Q: The target is the L-amino acid N-acyltransferase YncA from Alphaproteobacteria: MTPVTVETAEPDDAAGCAAIVNDWIDRTDWMPRIHTRAAVVDYYRRHVLPKRLAKVARRGTFGTVSGFLALEEEAGLITDLYCAQPGRGIGRRLLEAARTQADALRLWTFVANEGARRFYAREGFKEVRRTDGDNDERLPDVLLTWERAA

The starting binder is a nanobody: QVQLVETGGGLVQPGGSLRLSCTASGFPVGHYDMNWVRQAPGKGLEWLSLIIANSDRTSYADSVKGRFTISRDNAKNTLYLQMNSLQPDDTAVYFCARRRYSESSLDPNGFNHWGQGTQVTVSS

Predicted structure:
């Protein structure tokens, strides 16, 4: 069995993070492809990893990225949480890394993303508000929040 | 349609104060993270301050902490920036911006709507 570790992302992790996102977009029936795969890689390399707190999950000493989280610390906003293979506890471990940084966290996710919404509900996130598609994808989404119990 | 309009810029002496306003239409300001950013001559955008959606929690860049105060009046759908102790290097165009990340947004700054900006000039 190969252990998974969670650690701070390095600049070279951008391609692995973007690959997870690109693969998720391509296999998700309701998710439109509005940016090329190359544009997504460039976005993570230039604008996500250098500017946000990013954690990666790696399997074994090899360090292949199997999940990642990006956090805008000033707003307590999780901008990304993706796993290559869901259902292996990697998402929870990434979320716990974000919880060491903040007593309150927020995120947007699509209403159609039922698996993510079940995961966040189990992790104690609550729904605050929805939009009918006030986003680039023009898909309904929901704002979820979590606060550490007093 | 979503629109943001900044007002209140002008010329002010060093040490002076100025209050910027940002009137929003098409959405309630209290439902979104609202920000002030600025662009000084020859420089990129600099984030200054944030007031969080559904909350009065605020955050500030180190360069303005203690001098600038962000606030919001939901009844007037207006965001404010009170700027005190202004210095020549505060000279810039000031923008309010609605910040919204989504799972696949590629906005480099995470802002999806902007005002046209208002000029603040601090004369030396």
């Amino acid at each position: 069995m190969t252990p998974v570790t969670v650690e701070t992302a390095e600049p070279d992790d951008a391609a692995g993070c973007a690959a997870i996102v690109n693969d998720w977009i391509d296999r998700t029936d309701w998710m439109p492809r509005i940016h090329t795969r190359a544009a997504v890689v460039d976005y993570y390399r230039r604008h996500v990893l250098p500017k946000r707190l990013a954690k990666v999950a790696r399997r074994g000493t090899f360090g292949t990225v199997s999940g990642f989280l990006a956090l805008e610390e000033e707003a307590g906003l999780i901008t990304d949480l993706y796993c290559a293979q869901p259902g292996r506890g990697i998402g929870r471990r990434l979320l716990e890394a974000a919880r060491t940084q903040a007593d309150a966290l927020r995120l947007w996710t699509f209403v159609a993303n039922e698996g993510a919404r079940r995961f966040y509900a189990r992790e104690g996130f609550k729904e605050v508000r929805r939009t009918d598609g006030d986003n680039d994808e023009r898909l309904p989404d929901v704002l979820l929040t979590w606060e550490r119990a007093a | 349609q979503v629109q943001l309009v900044e007002t209140g810029g002008g010329l002010v002496q060093p040490g002076g104060s100025l209050r910027l306003s940002c009137t929003a239409s098409g959405f309630p300001v209290g439902h979104y993270d609202m920000n002030w950013v600025r662009q000084a001559p020859g420089k990129g955008l600099e984030w200054l301050s944030l007031i969080i959606a559904n909350s009065d929690r605020t955050s500030y860049a180190d360069s303005v902490k203690g001098r600038f105060t962000i606030s919001r009046d939901n009844a007037k759908n207006t965001l404010y920036l009170q700027m005190n102790s202004l210095q020549p290097d505060d000279t810039a165009v000031y923008f309010c911006a609605r910040r919204r990340y989504s799972e696949s947004s590629l906005d480099p700054n995470g802002f999806n709507h902007w005002g046209q900006g208002t000029q603040v000039t601090v004369s030396s």

Where do they meet?

A: Numbering each chain sequentially, the binder's CDR3 loop reaches target Tyr43, Trp108 and the acidic loop from Asp134 to Glu137. CDR1 and CDR2 meet basic Arg106 and Arg129 on the target, and CDR2 also touches target Glu74 and Ala75. All structures and binding effects here are computed, not measured.

Q: Does S102Y improve recognition of the target?

A: No, predicted recognition worsens greatly. Ser102 in CDR3 hydrogen-bonds to target Glu137, whereas the mutant has no reliable bound position. The tyrosine ring may be too bulky there.

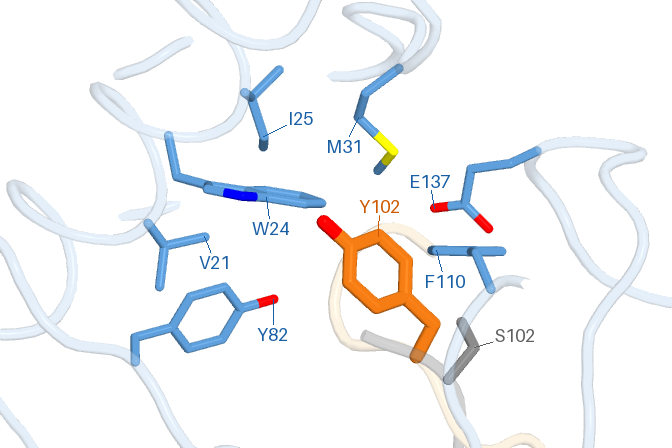
S102Y with target Trp24, Tyr82 and Glu137, showing the old side chain in gray, the new in orange and target residues in blue. These views use one predicted model apiece and draw its polar contacts as dashes; some don't hold up in repeat predictions, and the text doesn't count them.

Q: True or false: D33A makes the nanobody a weaker binder.

A: True, it is predicted to be much weaker. Asp33 in CDR1 forms a salt bridge with target Arg106. With alanine, no convincing complex emerges, suggesting that this charge pair anchors the binder.

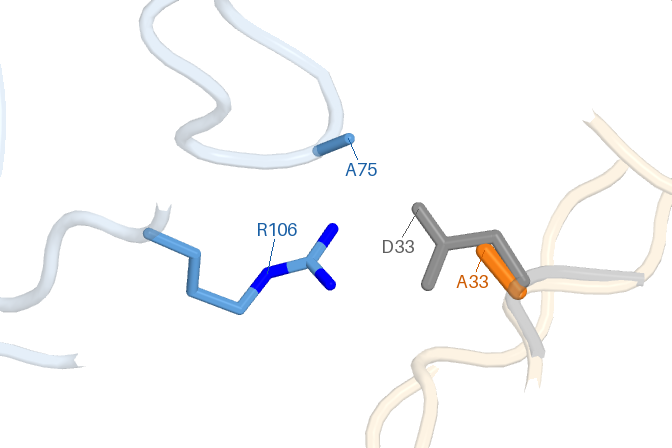
D33A overlaid on the starting pose, with target Ala75 and Arg106.

Q: What's the binding outcome of L50K?

A: A large predicted reduction. Leu50 in CDR2 rests against target Ala75, and the mutant cannot be placed with confidence. A charged lysine probably suits that nonpolar contact poorly.

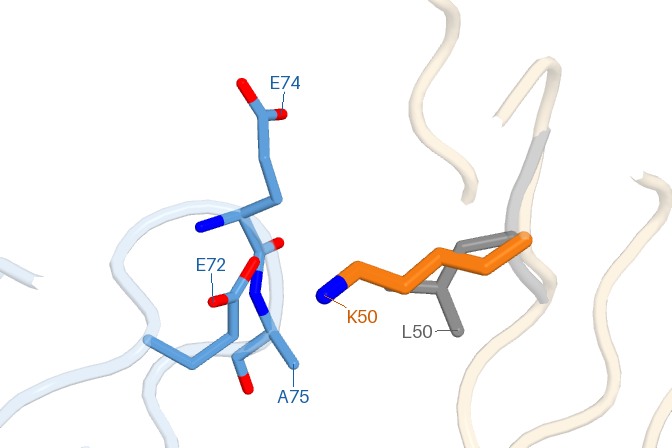
L50K overlaid on the starting pose, with target Glu72, Glu74 and Ala75.

Q: Suppose someone swaps in D33L, R100K and S102Y. Is that an upgrade?

A: No, a steep predicted downgrade, with no dependable pose. Arg100 in CDR3 normally lies against target Trp108 and pairs with Asp141. Lysine keeps the charge, and the other changes each do harm alone, so they could explain the drop.

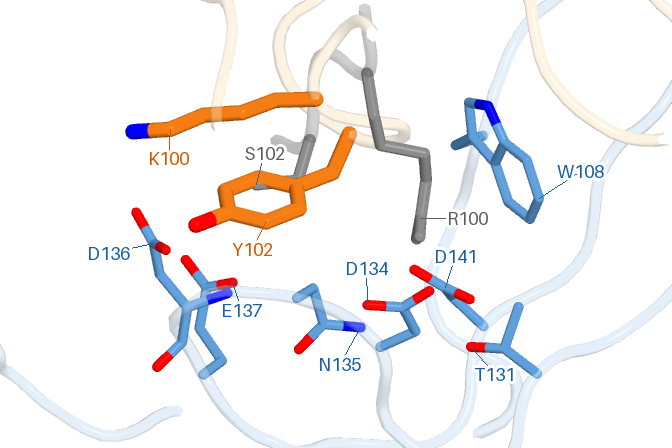
S102Y and R100K overlaid on the starting pose, with target Trp108, Glu137 and Asp141.

Q: Would A53E help or hurt the interaction?

A: Help, and greatly, in the predictions. Ala53 in CDR2 only grazes target Arg106. Glutamate forms salt bridges with target Arg106 and Arg129 and leans on Leu143, so its reach and negative charge appear to suit this basic patch. This mutant becomes the current lead.

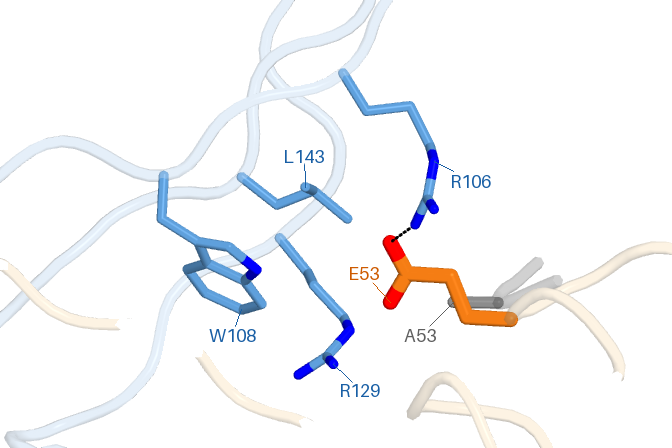
A53E with target Arg106, Arg129 and Leu143.

Q: Does adding R100K alone improve recognition?

A: No, predicted recognition worsens. Lysine keeps arginine's contacts with target Trp108 and Asp141 and adds a hydrogen bond to the Asp134 backbone, so local contacts don't explain it. The cost may lie further along CDR3, where binder Glu103 loses target Met31 and Glu137.

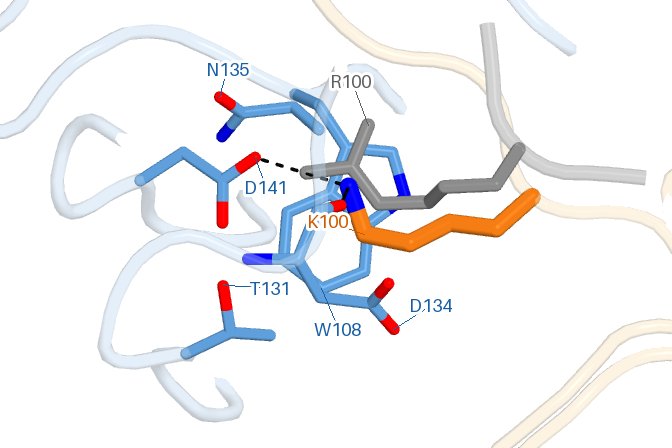
R100K with target Trp108, Asp134 and Asp141.

Q: True or false: Y32N, S59H, R100Q and D107W together weaken binding.

A: True, predicted binding is far weaker. In the current lead, binder Tyr32, Ser59 and the Asp107 backbone hydrogen-bond to target Asp134, Glu74 and Tyr43 respectively, while binder Arg100 pairs with target Asp141. The mutant's placement is uncertain, and no single change can be blamed.

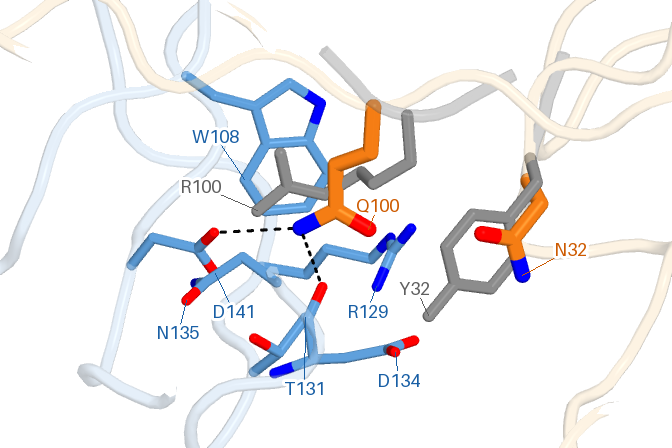
R100Q and Y32N with target Trp108, Asp134 and Asp141.

Q: What's the binding outcome of I52V, E103L and P108N?

A: A predicted improvement. Binder Glu103 hydrogen-bonds to target Tyr82, but sits among hydrophobic residues and near the like-charged target Asp80. Leucine nestles against target Val21, Trp24, Ile25, Met31 and Tyr82, plausibly a better match. Binder Val52 touches target Arg106 instead of Ala75, and binder Asn108 gives up proline's contact with target His47. None is tested alone, and all three enter the current lead.

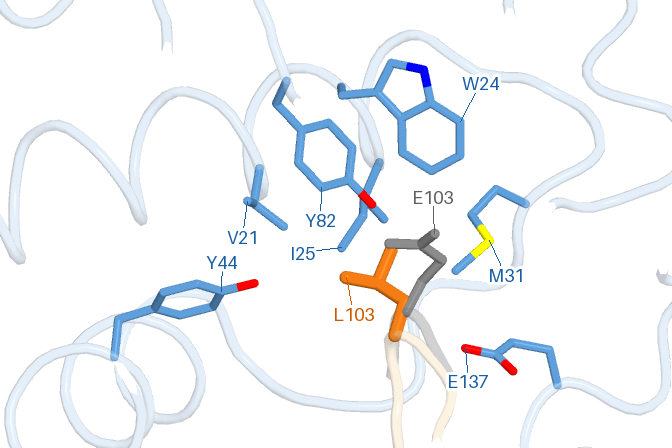
E103L with target Val21, Trp24, Ile25, Met31 and Tyr82.

Q: Suppose someone swaps in D33T, Y101H, S104T and D107I. Is that an upgrade?

A: No, a major predicted downgrade, and the binder shifts. Its Thr33 offers target Arg106 a hydrogen bond in place of a salt bridge. Binder Tyr101 hydrogen-bonds to target Tyr43 and Arg52, but histidine moves to target Trp108 and Asp134. Binder Thr104 loses serine's bonds to target His35 and Glu137, while position 107 makes little contact either way.

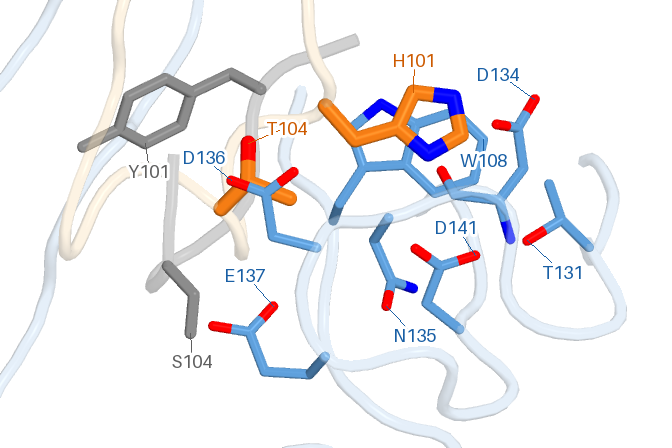
Y101H and S104T with target Trp108, Asp134 and Glu137.

Q: Would N54F help or hurt?

A: Hurt, according to the predictions. Asn54 in CDR2 hardly reaches the target, while phenylalanine presses against target Trp108, Arg129 and Leu143. However, target Arg129 loses its contacts with binder His31 and its salt bridge with binder Glu53, which may outweigh the added packing.

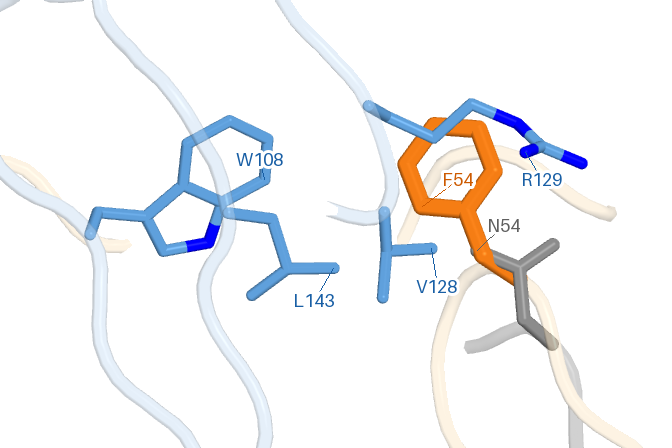
N54F with target Trp108, Val128, Arg129 and Leu143.

Q: Do R99H, Y101H and S102R improve recognition?

A: No, modelled recognition worsens sharply. Binder His99 reduces a salt bridge with target Glu72 to a hydrogen bond. Binder His101 again leaves target Tyr43 and Arg52, and binder Arg102 lies against target Phe110 without serine's bond to Glu137. These CDR3 losses may add up.

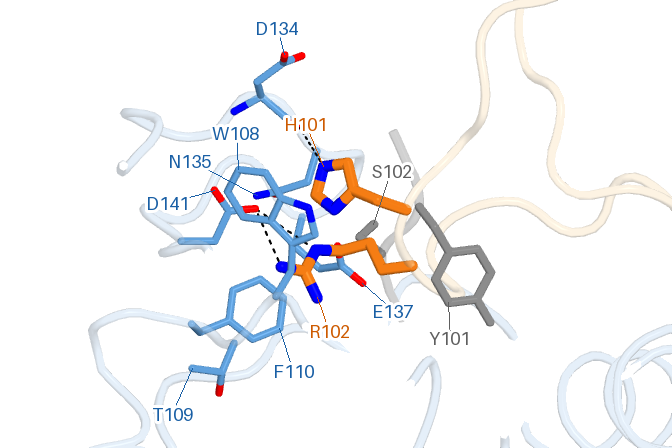
Y101H and S102R with target Trp108, Phe110 and Glu137.

Q: True or false: R100S, L103I, D107G and N109Y make a weaker binder.

A: True, it is expected to be far weaker. Binder Ser100 loses arginine's hold on target Trp108 and Asp134, and binder Ile103 only skims the hydrophobic patch that leucine occupies. Binder Tyr109 drops asparagine's hydrogen bonds to target Tyr43 and Arg52, while position 107 stays peripheral. Much of CDR3 seems to loosen.

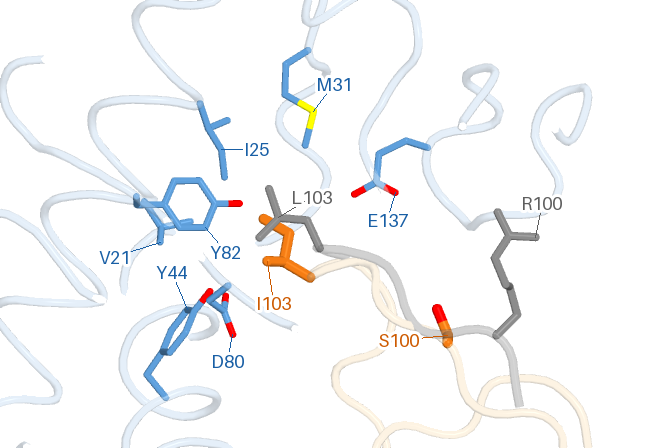
L103I and R100S with target Val21, Ile25 and Tyr82.

Q: What's the binding outcome of L50Y, Y101N, S102Q and L106I?

A: A large computed reduction, with no trustworthy pose. The changes replace the hydrogen-bonding side chains of binder Tyr101 and Ser102. They also reshape binder Leu50, against target Ala75, and binder Leu106, against target His35, Ala39, Val40 and Tyr43. Their separate effects are unknown.

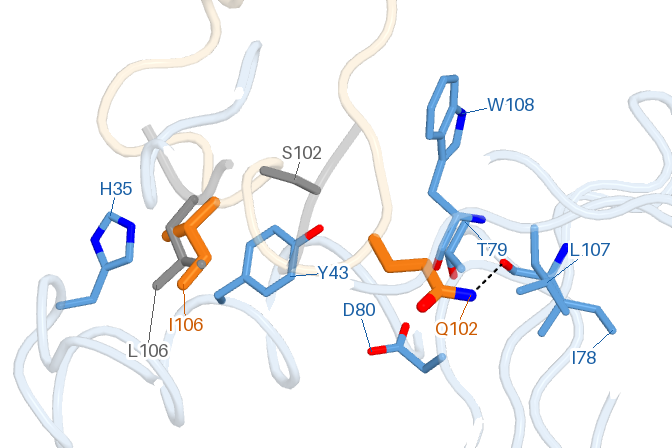
L106I and S102Q with target His35, Tyr43 and Trp108.

Q: Suppose someone swaps in Y32L, R57T, Y101N and N109I. Is that an upgrade?

A: No, a severe predicted downgrade, and the mutant finds no settled position. Binder Tyr32 hydrogen-bonds to target Asp134, binder Arg57 to the target backbone at Glu73 and Glu74, and binder Tyr101 and Asn109 to target Tyr43 and Arg52. Shorter or nonpolar replacements probably cannot maintain that network.

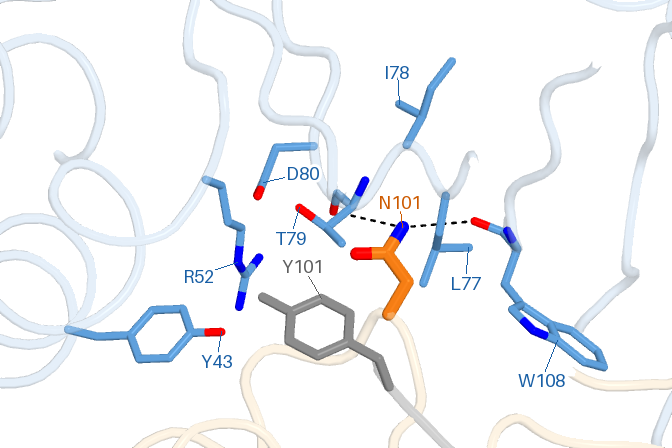
Y101N with target Tyr43, Arg52 and Thr79.

Q: Would E53D, N54M and Y101N help or hurt?

A: Hurt, and badly, in the predictions. Binder Asp53 keeps the bridges to target Arg106 and Arg129, and binder Met54 meets target Val128. Binder Asn101, though, trades tyrosine's contacts with target Tyr43, Arg52 and Thr79 for Trp108. Losing the tyrosine is a plausible cause, but no mutant isolates it.

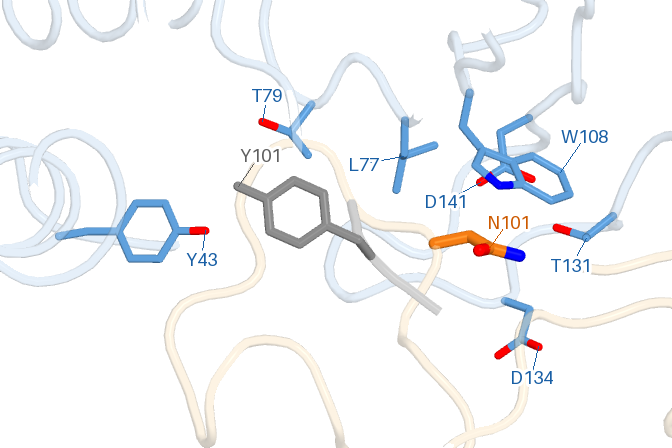
Y101N with target Tyr43, Thr79 and Trp108.

Q: Do N54F, R100K, N108P and N112D improve recognition?

A: Yes, predicted recognition improves, making this the current lead. Binder Phe54 rests on target Val128, Arg129 and Leu143, binder Lys100 gains a salt bridge with target Asp141, and the restored binder Pro108 regains target His47. Binder Asp112 sits near the like-charged target Asp134, where asparagine makes no lasting contact, and binder Arg98 and Glu53 lose their bridges to target Asp134 and Arg129 respectively. N54F and R100K each hurt alone in earlier leads, so their effects may depend on context, or the other changes may compensate.

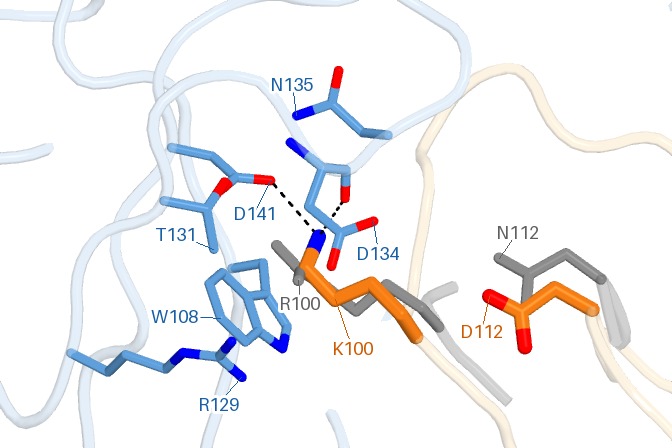
R100K and N112D with target Trp108, Asp134 and Asp141.

Q: Which design comes out best overall?

A: That last mutant, which has a confidently modelled interface and is predicted to bind far better than the start. It carries I52V, A53E, N54F, R100K, E103L and N112D: QVQLVETGGGLVQPGGSLRLSCTASGFPVGHYDMNWVRQAPGKGLEWLSLIVEFSDRTSYADSVKGRFTISRDNAKNTLYLQMNSLQPDDTAVYFCARRKYSLSSLDPNGFDHWGQGTQVTVSS

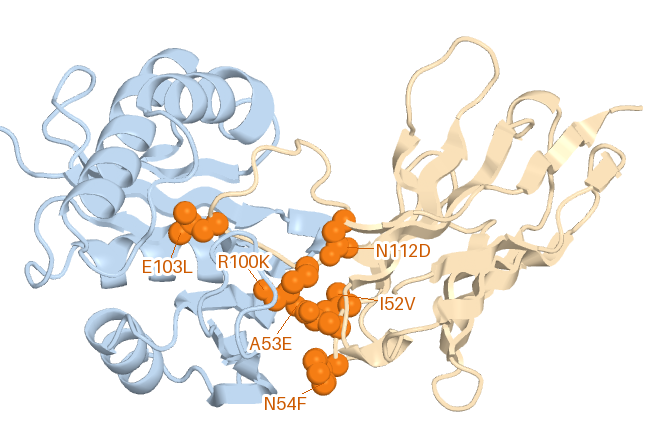
The final complex, with the target pale blue, the binder pale orange and side chains that differ from the start as orange spheres.

Q: So what does this target want from a binder?

A: Most clearly, the predictions favor acidic side chains at binder positions 33 and 53, facing the basic patch around target Arg106. Single changes also support leucine over lysine at 50, against target Ala75, and a small serine over tyrosine at 102, beside target Glu137.

Combined changes give less certain support to the rest of CDR3. They favor a positive charge at 99 for target Glu72 and at 100 for target Asp141, tyrosine at 101 near target Thr79, and serine at 104 for target Glu137. Nonpolar packing comes from leucines at 103 and 106 and proline at 108, although binder Leu103 rests on target Phe110 in the final model, so its exact seat is uncertain.

The predictions argue against removing the charge at 33, enlarging 102, shrinking 101 or replacing several hydrogen-bonding residues at once. Phenylalanine at 54 and lysine at 100 are favored only in combination with other changes, so a new contact should be weighed against what its neighbors lose.